# Mutating a nanobody against a PqqD family protein

The target is a PqqD family protein from Bacillota, and the sequence used may be just one domain of it. The binding site combines faces of two helices with a short strand and neighboring loops. The binder is a 121-residue nanobody, numbered sequentially rather than by an antibody scheme.

Target sequence: MRLIEDHILRRVHGNVVLVPLSDNETDFKGMIVLNHSGEFVCRMLQQDTNRERLIEGLALEYEMKPEQVAADLDAFLSELDACHILIR

Starting nanobody: QVQLQESGGGLVQAGGSLRLSCAASGRLSIFSLLGWYRQAPGKERELVATIDSGGITNYADSVRGRFTIARDNAKNTVYLQMNSLNPEDTAVYYCNAIRRGRGLNILFEYWGQGTQVTVSS

Structure prediction before any mutation:
Amino acid sequence: MRLIEDHILRRVHGNVVLVPLSDNETDFKGMIVLNHSGEFVCRMLQQDTNRERLIEGLALEYEMKPEQVAADLDAFLSELDACHILIR
Amino acid sequence: QVQLQESGGGLVQAGGSLRLSCAASGRLSIFSLLGWYRQAPGKERELVATIDSGGITNYADSVRGRFTIARDNAKNTVYLQMNSLNPEDTAVYYCNAIRRGRGLNILFEYWGQGTQVTVSS
């Protein structure tokens, strides 16, 4: 899974945001304001990855057990799916 | 998907009034923050006014006392009442809405296409 190429990370006024490129093909034209964990996941999603690697990465970065991060990550990925910006 | 559509812009003489409307394609209750921004030619987009889910408002100093933001949840519409307009208020006015996303404490931010307000002297 990875982000579609029509969406990029930018820093805007101290926040990292995921924004569409001009005239993209998706229905989602808004932007997603990311905290540190959201930014971490979106940077991994710039290349092909999978759920297991994302969970492991978050768990290591924040010194948490995989089961503590899994539900929150799944909810985030479900939001990206609903926006049609996630390639499975 | 959330869509925001502004209306009510136009040409007005200094000292005049306009009311901008922003119609949302969904319920306003999903948004934690609603607002108006403006961008004059050659300038950065700036905050004008916000209103949160509890009805707490905030205004830029340059518009305080002249502009009023309000929300109508029944009509899914946000208003900006602009009084005592001056030429410095000339800009494209943008509706903005923020909702909380599920997971990783993300926010979704939406913008309208903008409506032109021109204040002549």

The structures and binding effects described here, however plausible, were all computed and never measured.

The starting nanobody engaged the target mainly through its CDR3 loop. The backbones of its L107 and E109 hydrogen-bonded to the target strand at V33 and M31, while L104 lay against the helices and R99 and R102 formed salt bridges with target E79. Each variant was built on the current lead, the best design so far, and compared with it. Mutations are always in the nanobody, and their contact partners belong to the target.

## I106M

Nanobody I106 rested against target I32 and F76. Replacing it with methionine left predicted binding essentially unchanged. M106 kept both partners and also reached L34, N35 and G38. Either hydrophobic side chain apparently suited the spot, and the extra reach brought no clear benefit. The starting design remained the lead.

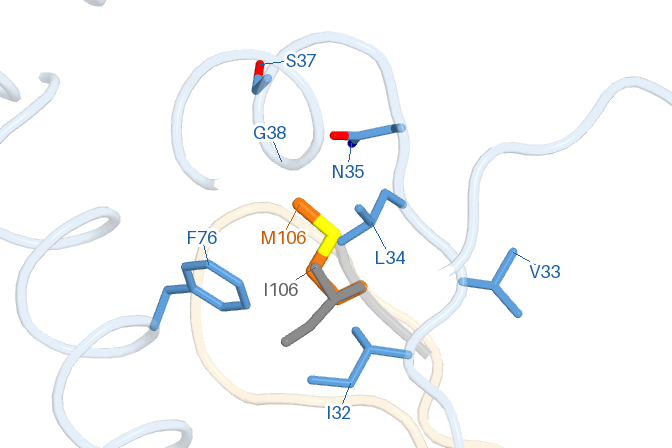
I106M near target I32, L34 and F76, with the old side chain gray, the new one orange and target residues blue. Only one of the repeated predictions is pictured each time, with dashes for its possible hydrogen bonds; the text goes by what most predictions agree on, which may be fewer bonds.

## R102Q, G103R and L104Q

Besides its salt bridge, R102 made backbone hydrogen bonds to target F76 and E79. G103 only grazed D72, A75 and F76. L104 contacted S37, G38, V41, D72 and F76, with its backbone bonded to N35 and D72.

This variant ranked far worse and was dropped. It could not be placed reliably on the target. Burying a polar glutamine in place of leucine was a plausible cost, but any of the mutations could have contributed.

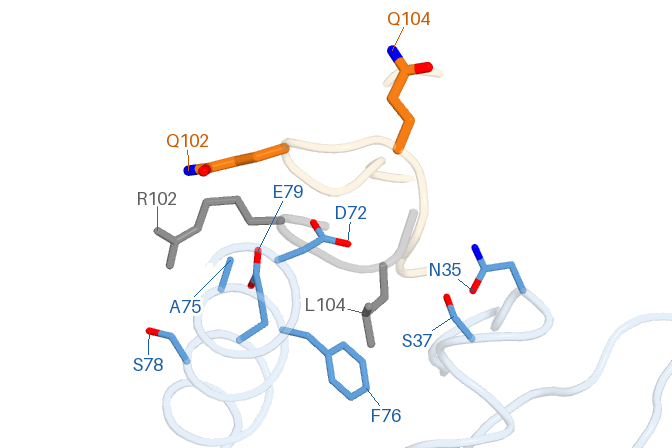
L104Q and R102Q laid onto the earlier design's pose, near target N35, D72, F76 and E79.

## L104F

L104, lodged between target G38, V41 and F76, was next changed alone to phenylalanine. The mutation was predicted to stabilize the complex, and this variant became the current lead.

F104 kept the leucine's packing partners and extended to L58 and L73, suggesting that the ring filled a hydrophobic pocket more completely. Nanobody I106 also gained contact with E79. These gains apparently outweighed the loss of backbone hydrogen bonds from position 104 to D72 and from R102 to F76.

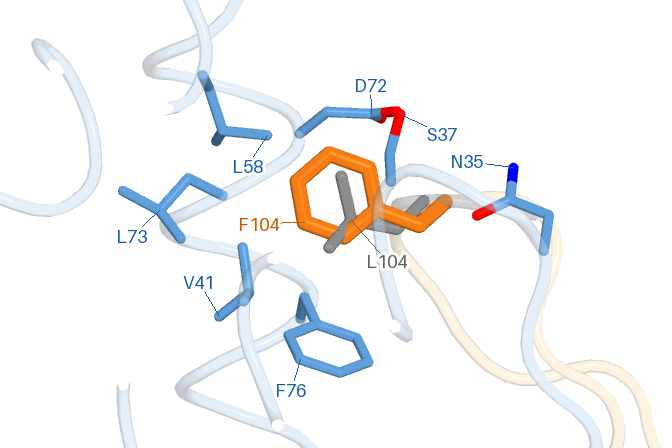
L104F among target V41, L58, D72, L73 and F76.

## R99K, I106K and Y110L

In the current lead, R99 paired with target E79, I106 touched I32, L34, F76 and E79, and Y110 lay against F28 and G30. Together, the replacements were expected to hurt badly and were not kept. No dependable model of the complex emerged. A charged lysine beside I32 and F76 may have been unfavorable, though its effect could not be separated from the others.

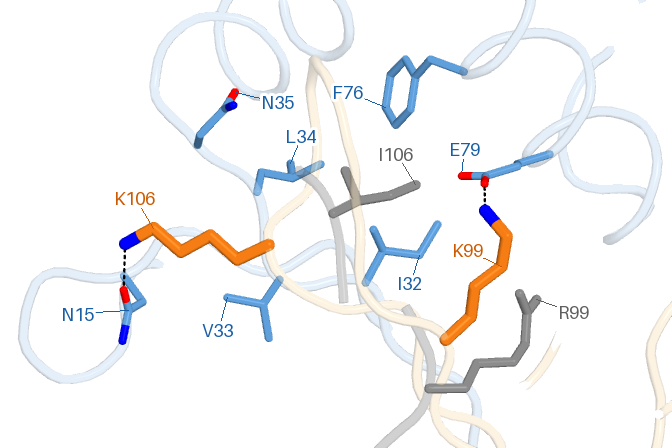
I106K and R99K with target I32, L34, F76 and E79.

## R102L

R102 now hydrogen-bonded to target S78 as well as packing against and pairing with E79. With leucine here, predicted binding was sharply reduced, so arginine stayed. The binding pose became uncertain. Leucine offers neither charge nor side-chain hydrogen bonds, which suggests that this position needed a polar partner for the target's acidic surface.

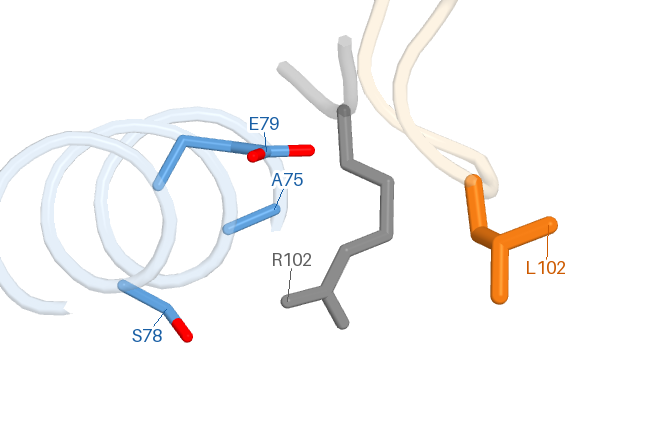
R102L laid onto the earlier design's pose, beside target A75, S78 and E79.

## R99L, I106V and F108D

R99 supplied a salt bridge to target E79, I106 covered I32 and F76, and F108 nestled against F28, I32, E79 and C83. The combination ranked far lower and was discarded. Its position on the target was unresolved. Aspartate at 108 was a likely culprit, since it would replace an aromatic ring with a negative charge near E79, but it was not tested alone.

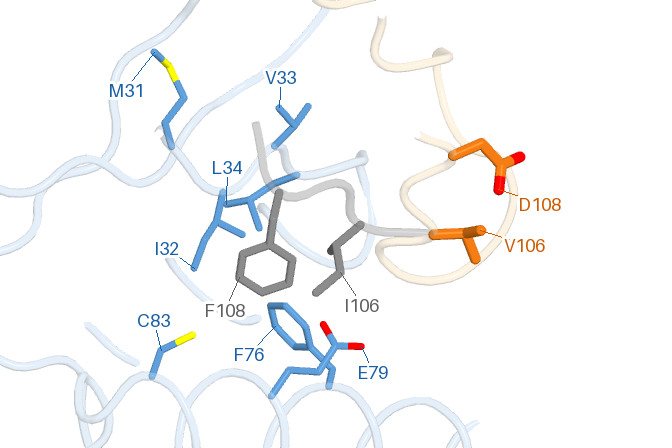
I106V and F108D near target I32, F76, E79 and C83.

## F104W

F104 occupied the pocket lined by target V41, L58, L73 and F76. Tryptophan was predicted to destabilize the complex severely, and the lead kept phenylalanine. No trustworthy pose was found. The larger double ring probably exceeded the room available between the helices.

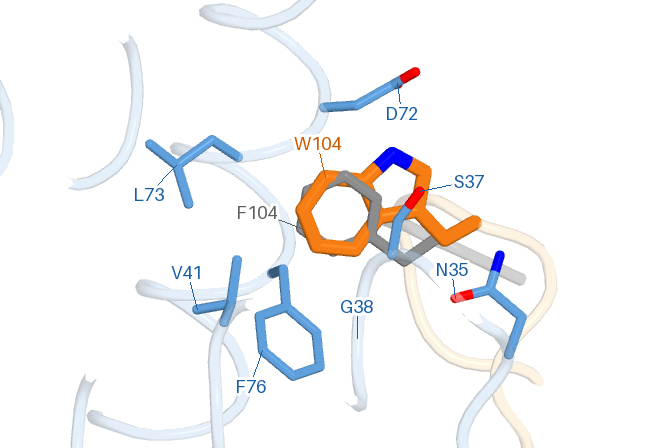
F104W with target G38, V41, L73 and F76.

## N105M, L107G and E109A

N105 only brushed target V33 and N35. L107 packed against V33 and bonded to its backbone, while E109 bonded to the backbone of M31. This variant ranked much worse and was set aside.

Both strand bonds survived, and M105 reached I32, F76 and E79. However, G107 lost the side-chain contact with V33, the backbone bonding of residues 103 to 106 shifted, and R102 lost its packing and backbone bond with E79. The loop seemed to have settled into a less favorable shape, perhaps encouraged by the flexible glycine.

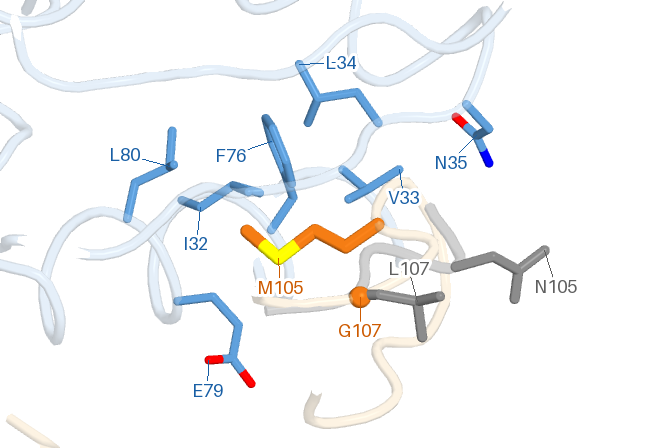
N105M and L107G near target I32, V33, F76 and E79.

## R99I

The salt bridge to target E79 was R99's only steady contact. Isoleucine in its place ranked about the same, leaving the lead unchanged. I99 made no lasting contact with the target, and F104 lost touch with V41. The salt bridge apparently contributed little, perhaps because R102 already engaged E79. Losing R99 was therefore unlikely to explain the earlier multiple mutants by itself.

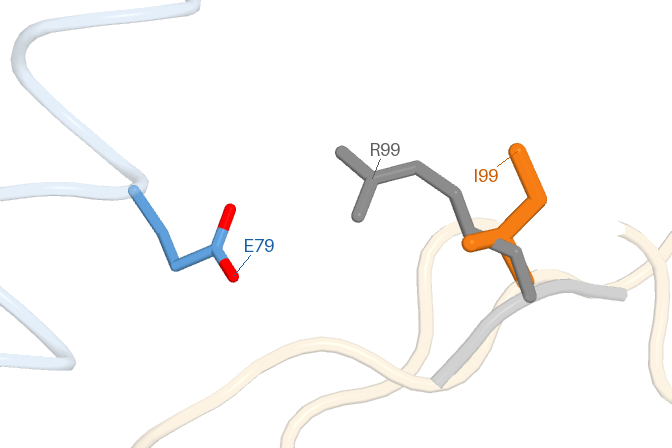
R99I and target E79.

## G103R, N105Q and F108K

G103 and N105 made only glancing contact with the target, whereas F108 covered F28, I32, E79 and C83. Predicted binding was reduced by these mutations, and none was carried forward.

R103 formed a salt bridge with D72, Q105 touched I32 and hydrogen-bonded to E79, and K108 paired with E79. Yet K108 no longer reached C83, and R102 again lost its packing and backbone bond with E79. The new polar contacts may not have repaid the loss of an aromatic ring and the disturbance to the loop.

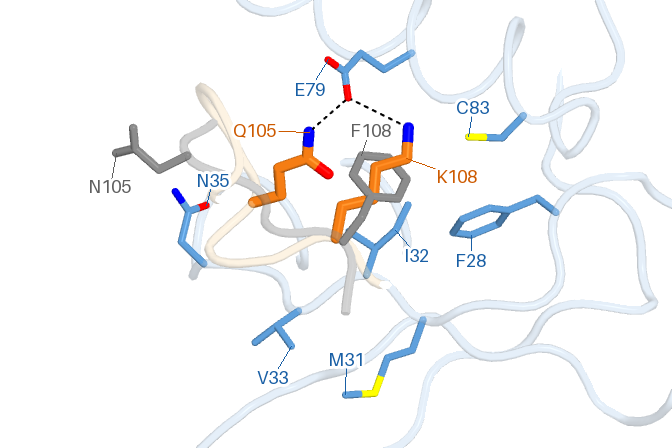
F108K and N105Q with target F28, I32, E79 and C83.

## L107I

L107 met target V33 through both backbone and side chain. Swapping it for isoleucine was expected neither to help nor to hurt appreciably, and leucine was retained. I107 preserved both interactions, although nanobody I106 lost contact with L34. The strand edge seemed to accept either shape of aliphatic side chain.

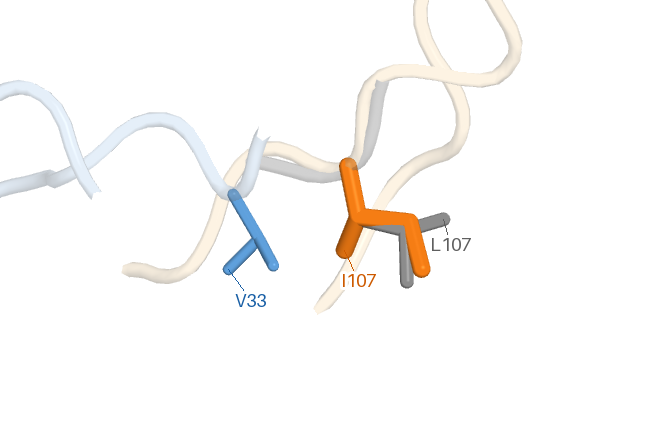
L107I beside target V33.

## S32A, F104L and L107Q

Nanobody S32, in CDR1, had no persistent target contact. F104 reached target L58 and L73, and L107 leaned on V33. The variant ranked far below the current lead and was rejected.

A32 also stayed clear of the target. L104 returned to its original contacts, giving up L58 and L73, while Q107 kept the backbone bond to V33 but not the packing. Undoing L104F probably explained part of the drop, and the polar residue at 107 may have added to it.

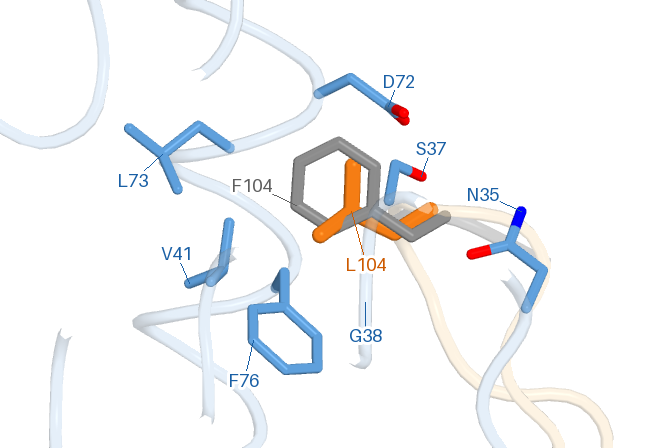
F104L among target V41, D72, L73 and F76.

## F104V

F104, spanning the pocket from target G38 to L58 and L73, was changed to valine. This was predicted to destabilize the complex greatly, so phenylalanine stayed. The model gave no reliable binding arrangement. Valine is hydrophobic but was probably too short to fill the pocket, even to the extent that leucine had.

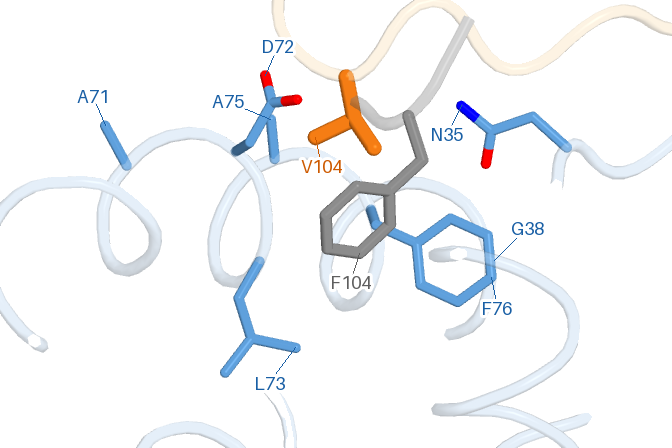
F104V laid onto the earlier design's pose, near target G38, D72, L73 and F76.

## R102H, I106M and E109V

R102 engaged target S78 and E79, I106 touched I32, L34, F76 and E79, and E109 contacted M31 through its backbone alone. Predicted binding was improved, and all three mutations passed into a new lead.

H102 traded the salt bridge for a hydrogen bond to E79, kept its packing there and restored the backbone bond to F76, though the S78 bond was lost. M106 covered I32, F76 and E79. V109 kept the strand bond and added packing against M31, while F104 and L107 lost packing with V41 and V33, respectively.

Histidine's polar ring plausibly suited E79, and valine favors strand conformations. I106M had been neutral in the starting design, hinting that the gain came from the other mutations, but neither was isolated.

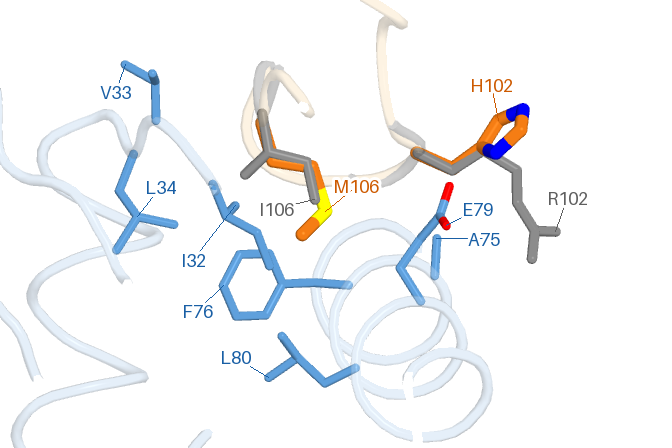
I106M and R102H with target I32, F76 and E79.

## H102G, G103R and L107E

H102 bonded to target F76 and E79, G103 skimmed the same helix, and L107 held the backbone of V33. These substitutions ranked far worse and were not adopted. The complex could not be modelled with confidence. Removing the side chain that met E79 and putting a charge beside V33 were both plausible costs. G103R appeared only in combinations, so its own effect remained unknown.

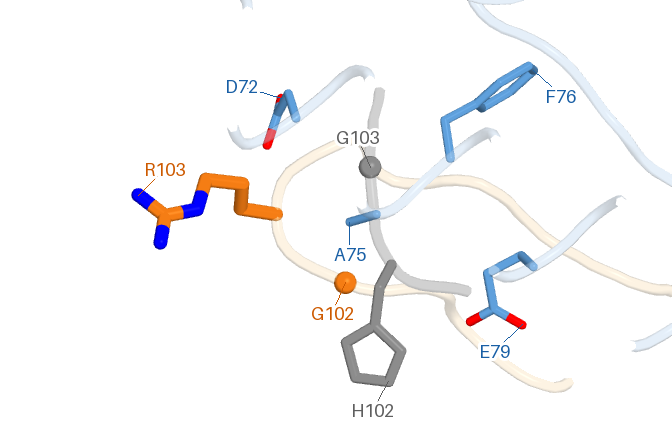
G103R and H102G laid onto the earlier design's pose, near target D72, F76 and E79.

## F104Q

In the current lead, F104 contacted target S37, G38, L58, D72, L73 and F76, with backbone bonds to N35 and D72. Glutamine was expected to hurt substantially, and the lead stood. Q104 retained only the backbone bond to N35 and lost all the packing, consistent with a polar amide being ill suited to a largely hydrophobic pocket.

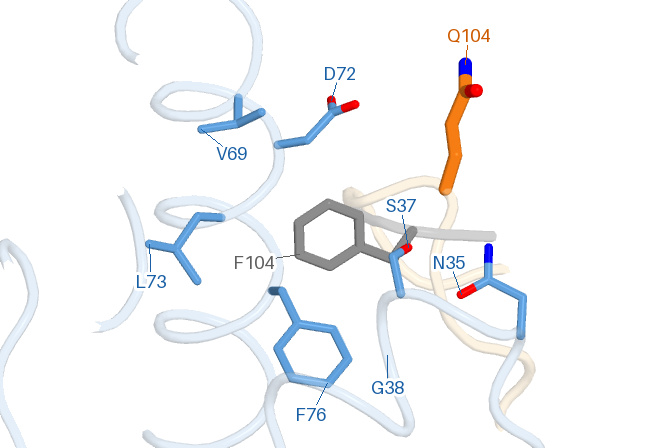
F104Q near target N35, D72, L73 and F76.

## The final design

The best design carried R102H, L104F, I106M and E109V. It ranked far higher than the starting nanobody, and its interface was predicted with confidence.

Final nanobody: QVQLQESGGGLVQAGGSLRLSCAASGRLSIFSLLGWYRQAPGKERELVATIDSGGITNYADSVRGRFTIARDNAKNTVYLQMNSLNPEDTAVYYCNAIRRGHGFNMLFVYWGQGTQVTVSS

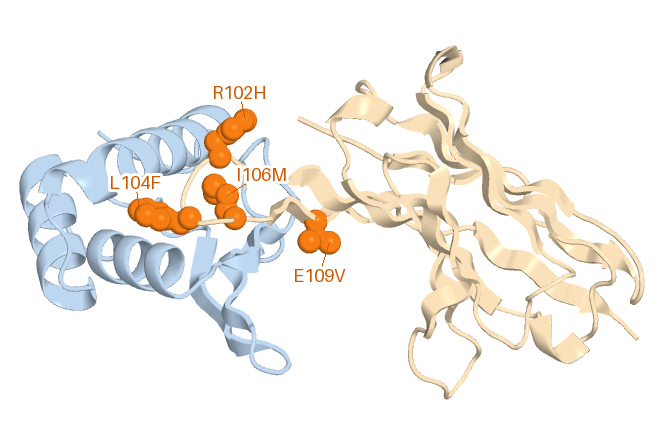
The whole final complex, with the target pale blue, the nanobody pale orange and side chains that differ from the start as orange spheres.

## What this target wants from a binder

Above all, the predictions favored a well-fitted hydrophobic side chain at nanobody position 104, reaching target L58, L73 and F76. Phenylalanine ranked best and leucine was workable, whereas smaller valine, bulkier tryptophan and polar glutamine all ranked far worse.

At 102, they favored a side chain able to hydrogen-bond with target E79, such as histidine or arginine, and disfavored leucine. The salt bridge from position 99 appeared dispensable.

Along the target strand, the preferred designs kept backbone bonds from 107 and 109 to V33 and M31, with leucine or isoleucine at 107 and valine at 109 in the best design. They also placed isoleucine or methionine at 106, against target I32 and F76, and retained F108 and Y110 against target F28. Charged residues at 106 to 108, and glycine or glutamine at 107, appeared only in lower-ranking combinations. On that less direct evidence, the predictions favored keeping this stretch hydrophobic over trading its packing for extra salt bridges.